Client: My target is a bacterial protein adenylyltransferase: MESLFEKLSQEQHLRGLNQDAFAHRGAEILGTLNARTPIREGNGRTQREFVRALAHKNGYWADWSKVSREELYKASDVSFMRGENTLFEELLKTAIEPIS

My starting design is an 84-residue minibinder: MSDFFDFISKEDLAALAEMFLEYVRASERGRFSEKHREVKKLAEKLLKYRDEPDNPEYRGETSTLARMFLYLIKLDEEEERRRR

What is the site like?

Consultant: Binder helices 1 and 3 cover a hydrophobic target patch around F5, L33 and F50, bordered by charged residues including R45, E49, R52 and K57. Every structure and binding outcome here is a computational prediction, not a measurement.

Client: The first round edits the binder: F to Y at position 20, E to R at 57, E to A at 61 and D to H at 76. F20 touches target T46 and F50, E57 has no steady partner, E61 hydrogen-bonds to target N43, and D76 pairs with target K57. Does this favour binding or disfavour it?

Consultant: Disfavours it, in the prediction. No reliable pose emerges, so contacts cannot explain the drop.

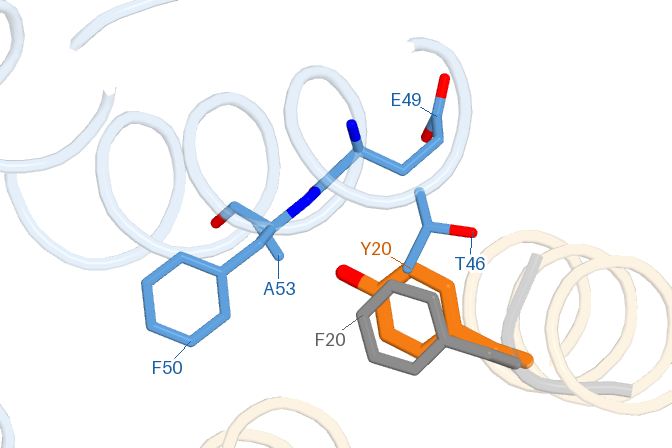
F to Y at position 20, with the old side chain gray, the new one orange, and target T46, E49, F50 and A53 blue. Dashes in these pictures mark polar contacts in a single prediction; the text counts only contacts that most of the models share.

Client: Next come Y to T at position 58, L to E at 75 and E to L at 78. L75 rests against target H13 and K57, E78 grazes H13, and Y58 has no steady contact. True or false: these edits would boost affinity.

Consultant: False; predicted affinity falls sharply. The pose is uncertain, though a charge at packing position 75 may be costly.

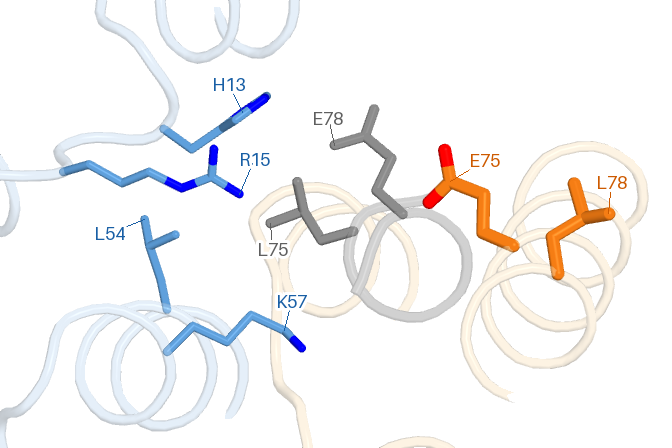
L to E at position 75 and E to L at 78, overlaid on the earlier pose near target H13 and K57.

Client: Say whether A to R at position 17, where alanine just brushes target T46, hurts or helps binding.

Consultant: Helps greatly, as modelled, making this the current lead. Arginine packs against T46, probably because its long chain spans a gap that alanine cannot.

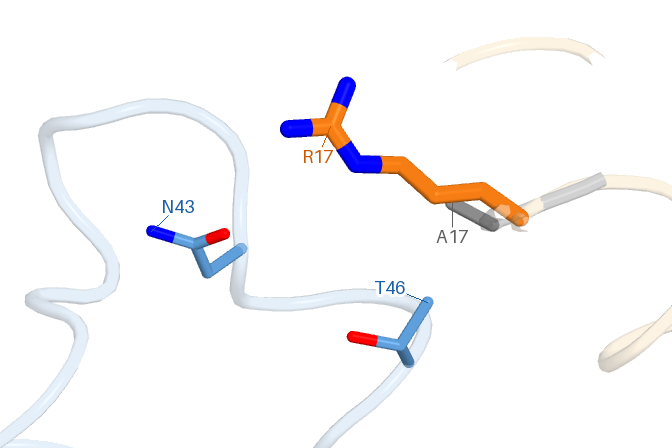
A to R at position 17, beside target N43 and T46.

Client: Now R to E at position 25, T to V at 64, M to I at 68 and L to M at 75. On the target, R25 pairs with E49, T64 touches M1 and T37, M68 covers the hydrophobic patch, and L75 meets H13 and K57. Is this variant a weaker or stronger partner?

Consultant: Much weaker, the prediction suggests. E25 loses the salt bridge and I68 loses target L33. Either could contribute.

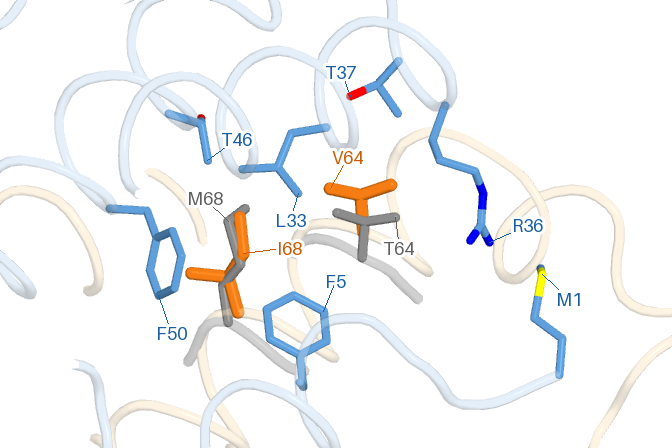
M to I at position 68 and T to V at 64, near target F5, L33, T37 and F50.

Client: I might order G to A at position 60, R to E at 67, L to I at 75 and E to D at 79. On the target, G60 grazes T37, R67 meets E2 and F5, L75 touches H13 and K57, and E79 pairs with K57. Better or worse than the current lead?

Consultant: Better; predicted binding improves, and all four edits carry forward. E67 pairs with target R36 and D79 with target R15, while I75 keeps leucine's partners and A60 makes only light contact. Matching acids to those arginines plausibly helps.

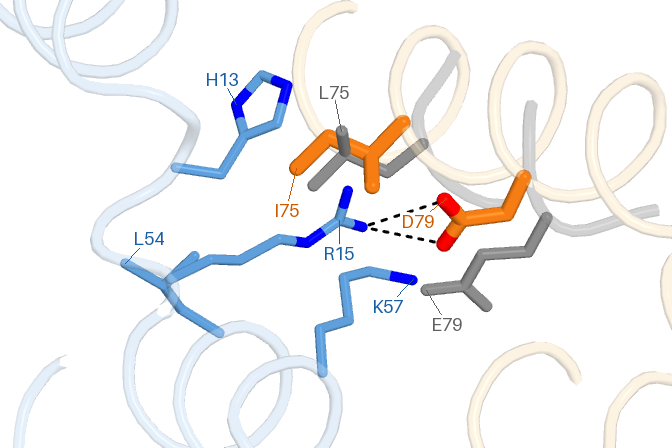
L to I at position 75 and E to D at 79, near target H13, R15 and K57.

Client: Take A to L at position 43, T to L at 64 and R to K at 82. A43 has no steady contact, T64 now skims target F5, L33, R36 and T37, and R82 sits near target R15. Does this favour binding or disfavour it?

Consultant: Favours it, as computed, and all three join the current lead. L64 packs against all four neighbours, suggesting that a larger hydrophobic group fills spare room. L43 stays off the interface, and K82 still faces a like charge.

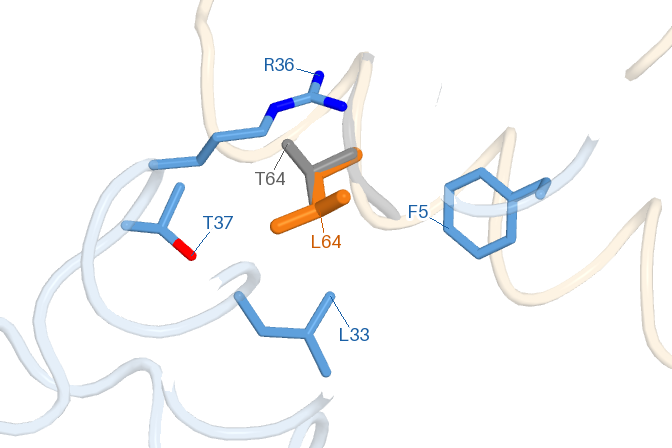
T to L at position 64, among target F5, L33, R36 and T37.

Client: Next, L to W at position 21, D to R at 76 and D to N at 79. L21 touches target R45 and E49; the aspartates pair with target K57 and R15. True or false: affinity would rise.

Consultant: False; expected affinity drops steeply. Both salt bridges go, and W21 reaches target F50 while binder F20 loses its packing there. The bulky ring may displace its neighbour.

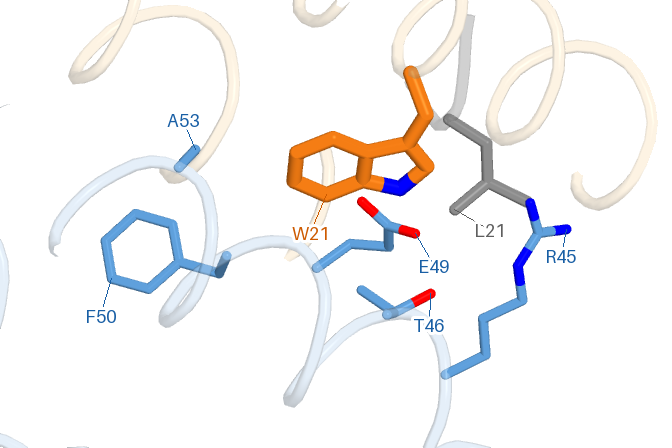
L to W at position 21, near target R45, E49 and F50.

Client: Consider A to H at position 60, L to E at 64, M to L at 68 and I to F at 75. A60 grazes target R36 and T37, L64 and M68 cover the hydrophobic patch, and I75 meets target H13 and K57. Say whether this hurts or helps.

Consultant: Hurts predicted binding. E64 hydrogen-bonds to target T37 and Q47, and L68 loses target T46. The new bonds probably cannot repay the lost packing.

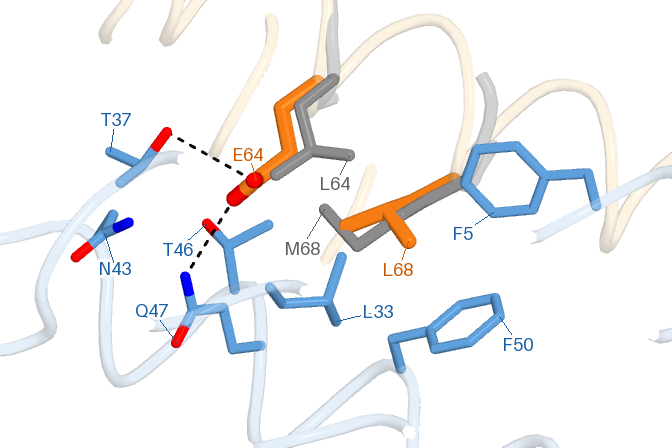
L to E at position 64 and M to L at 68, near target F5, T37, Q47 and F50.

Client: Then L to A at position 21, K to E at 45 and E to Q at 61. L21 touches target R45 and E49, binder K45 has no steady partner, and E61 now only brushes target T37 and N43. Weaker or stronger?

Consultant: Stronger, by prediction, so this becomes the current lead. Q61 hydrogen-bonds to N43, A21 hardly reaches R45, and binder R17 shifts toward target G42. A neutral amide may suit that spot, but no edit is isolated.

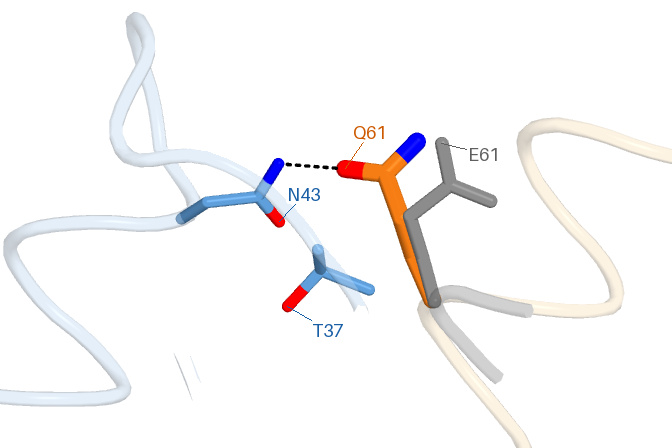
E to Q at position 61, beside target T37 and N43.

Client: I'm weighing an order with F to E at position 5, E to I at 28 and E to R at 57. Only E28 has steady contacts, lying against target R52, H56 and W61 and salt-bridging R52. Better or worse?

Consultant: Worse; modelled binding drops. R57 pairs with target E41, but I28 cannot pair with R52, and binder R25 loses target E49. Those losses seem to outweigh the gain.

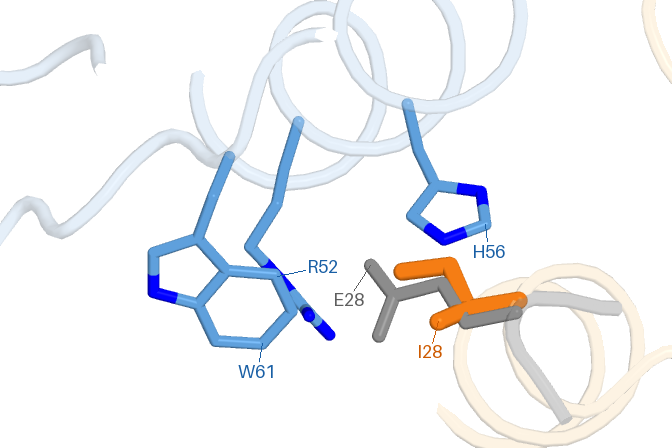
E to I at position 28, beside target R52, H56 and W61.

Client: Try R to Q at position 17, E to I at 28, A to I at 66 and K to A at 82. On the target, R17 engages G42 and N43, E28 pairs with R52, K82 lies near R15, and A66 touches nothing steadily. Is binding favoured or disfavoured?

Consultant: Disfavoured, as predicted. Q17 only grazes the target, A82 loses contact, and the bridges to target R52 and E49 disappear. Lost polar contacts are a likely cause.

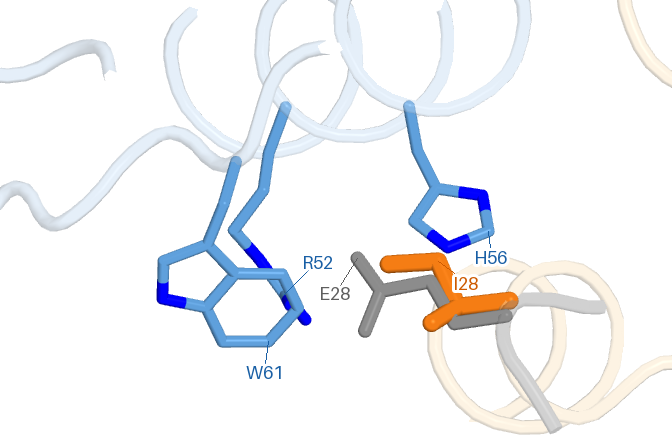
Target R52, H56 and W61 around E to I at position 28.

Client: Now M to E at position 19, E to I at 28 and E to R at 57. Only E28, paired with target R52, holds steady contact. True or false: this boosts affinity.

Consultant: False; computed affinity goes down. R57 again pairs with target E41, apparently too little to replace the bridges to target R52 and E49.

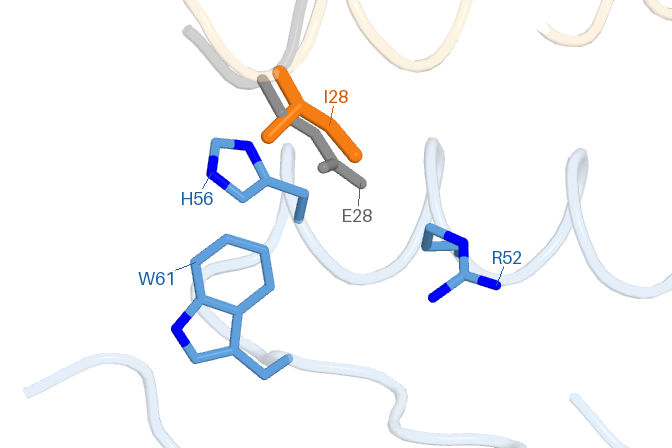
E to I at position 28, facing target R52, H56 and W61.

Client: This round has A to L at position 21, R to E at 31, M to R at 68 and K to A at 82. A21 grazes target R45, R31 lacks a steady partner, M68 covers the hydrophobic patch, and K82 neighbours target R15. Does it hurt or help?

Consultant: Hurts, in the model. L21 regains packing and R68 hydrogen-bonds to target T46, but the bridges to target E49 and R36 go. A charge against the hydrophobic patch is probably costly.

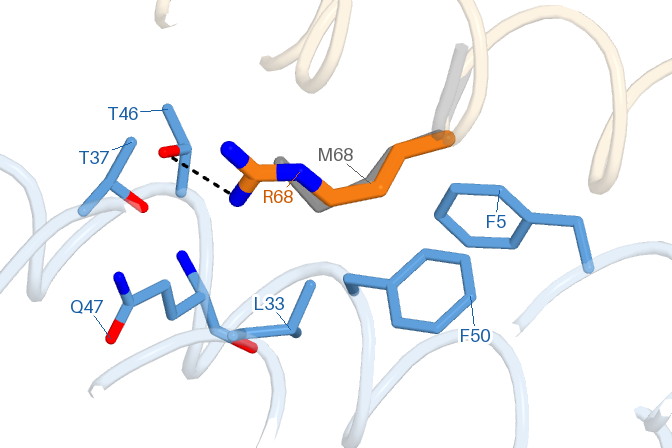
M to R at position 68, among target F5, L33, T46 and F50.

Client: What about E to I at position 28, E to R at 57 and K to A at 82? E28 bridges to target R52, E57 has no steady partner, and K82 faces target R15. A weaker or stronger binder?

Consultant: Weaker, it appears from the prediction. Neither R57 nor A82 holds contact. Removing the like charge near R15 seems not to offset the lost bridges to target R52 and E49.

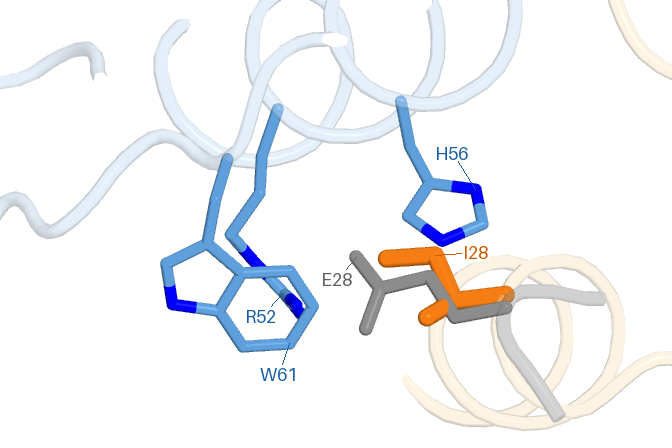
E to I at position 28, with target R52, H56 and W61.

Client: Should I order E to I at position 28, E to R at 57 and L to V at 65? E28 pairs with target R52, E57 is unpartnered, and L65 touches target T46. Better or worse?

Consultant: Worse; expected binding falls. V65 keeps T46 and R57 finds no steady partner, so suspicion rests on the same two missing bridges.

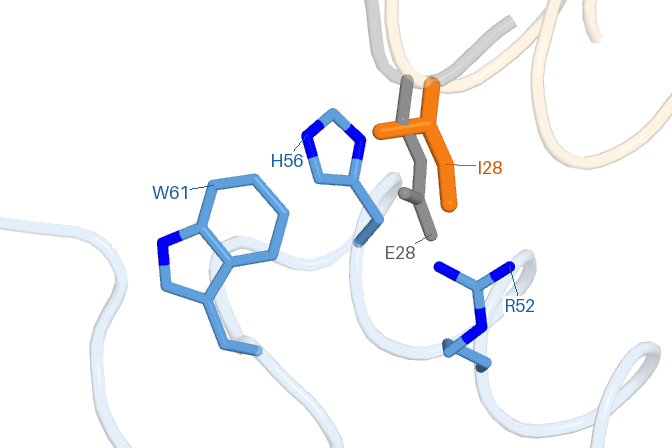
E to I at position 28, near target R52, H56 and W61.

Client: Next are R to D at position 17, V to R at 24, R to Y at 25 and I to V at 75. On the target, R17 meets G42 and N43, V24 touches E49, R52 and A53, R25 pairs with E49, and I75 meets H13 and K57. Does this favour binding or disfavour it?

Consultant: Strongly disfavours it, as modelled. D17 and R24 pair with target R45 and E49, and V75 keeps its partners. However, Y25 disengages, R24 sits near positive R52, and binder E18 and F20 lose contacts, suggesting helix 1 fits less well.

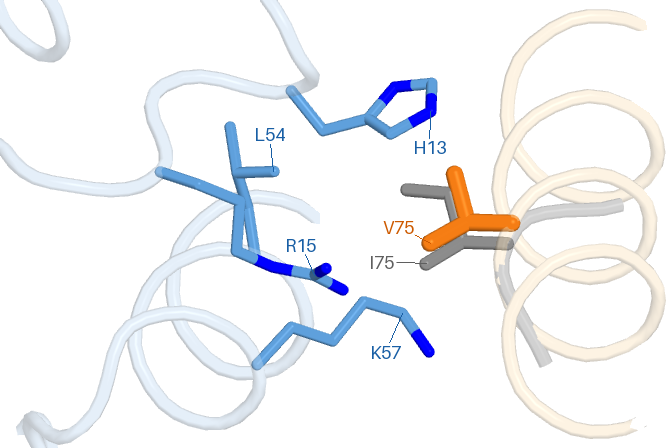
I to V at position 75, near target H13 and K57.

Client: True or false: E to I at position 28 alone, replacing the glutamate against target R52, H56 and W61, would boost affinity.

Consultant: False; predicted affinity declines. I28 touches all three but loses the salt bridge, while binder R25 leaves target E49 and approaches target R45. Binder R17 also loses its hydrogen bond. The glutamate's charge apparently helps organise this polar network.

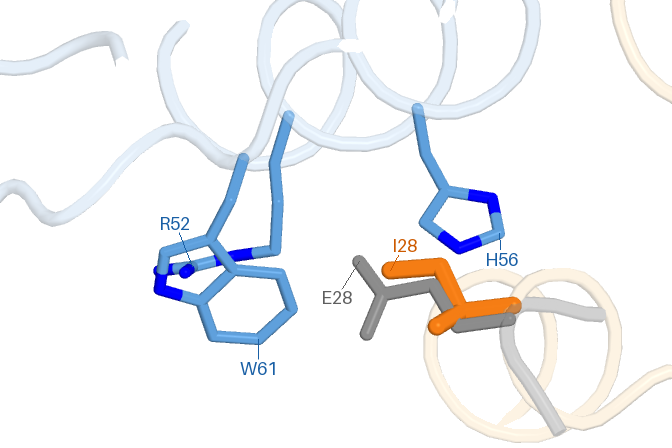
E to I at position 28, against target R52, H56 and W61.

Client: Take A to S at position 21, L to F at 65 and M to L at 68. A21 brushes target R45, L65 touches target T46, and M68 spans T46 and the hydrophobic patch. Say whether this hurts or helps.

Consultant: Hurts predicted binding badly. S21 hydrogen-bonds to R45, but F65 only skims T46, L68 loses it, and binder L64 leaves target F5 and L33. The altered shapes may disrupt the central packing.

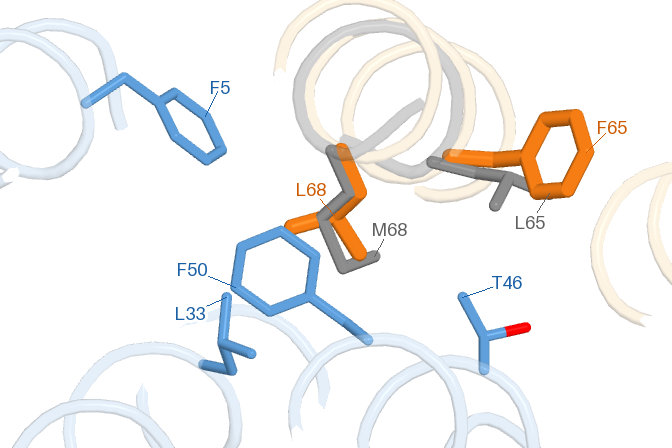
M to L at position 68 and L to F at 65, near target F5, L33, T46 and F50.

Client: Which design comes out best overall?

Consultant: The lead from round nine, predicted to bind far better than the start. It carries R17, A21, L43, E45, A60, Q61, L64, E67, I75, D79 and K82: MSDFFDFISKEDLAALREMFAEYVRASERGRFSEKHREVKKLLEELLKYRDEPDNPEYRAQTSLLAEMFLYLIKIDEEDERKRR

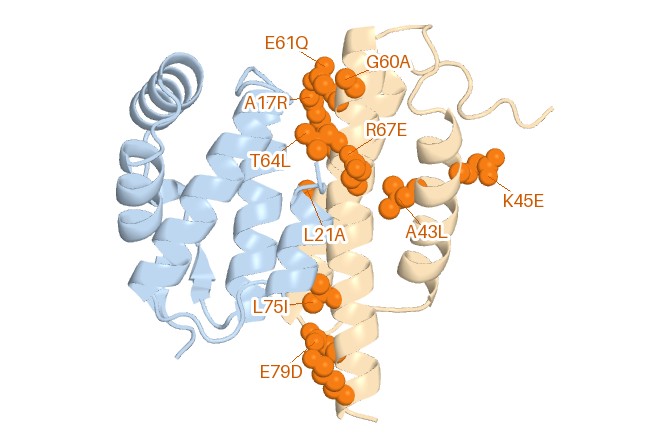
The final complex, with the target pale blue, the binder pale orange, and side chains changed from the start as orange spheres.

Client: So what does this target want from a binder?

Consultant: The predictions favour a hydrophobic centre, with binder F20, L64, M68, Y71 and L72 covering target F5, L33 and F50, flanked by binder V24, L65 and I75. Around it they favour matched charges: binder E18, R25, E28, E67, D76 and D79 pair with target R45, E49, R52, R36, K57 and R15, respectively. Binder R17 and Q61 hydrogen-bond to target N43.

The clearest evidence supports arginine over alanine at 17 and glutamate over isoleucine at 28, since only those edits appear alone. More tentatively, the predictions argue for keeping methionine at 68, and for avoiding charges at 24, 64, 68 and 75 and large rings at 21 and 65.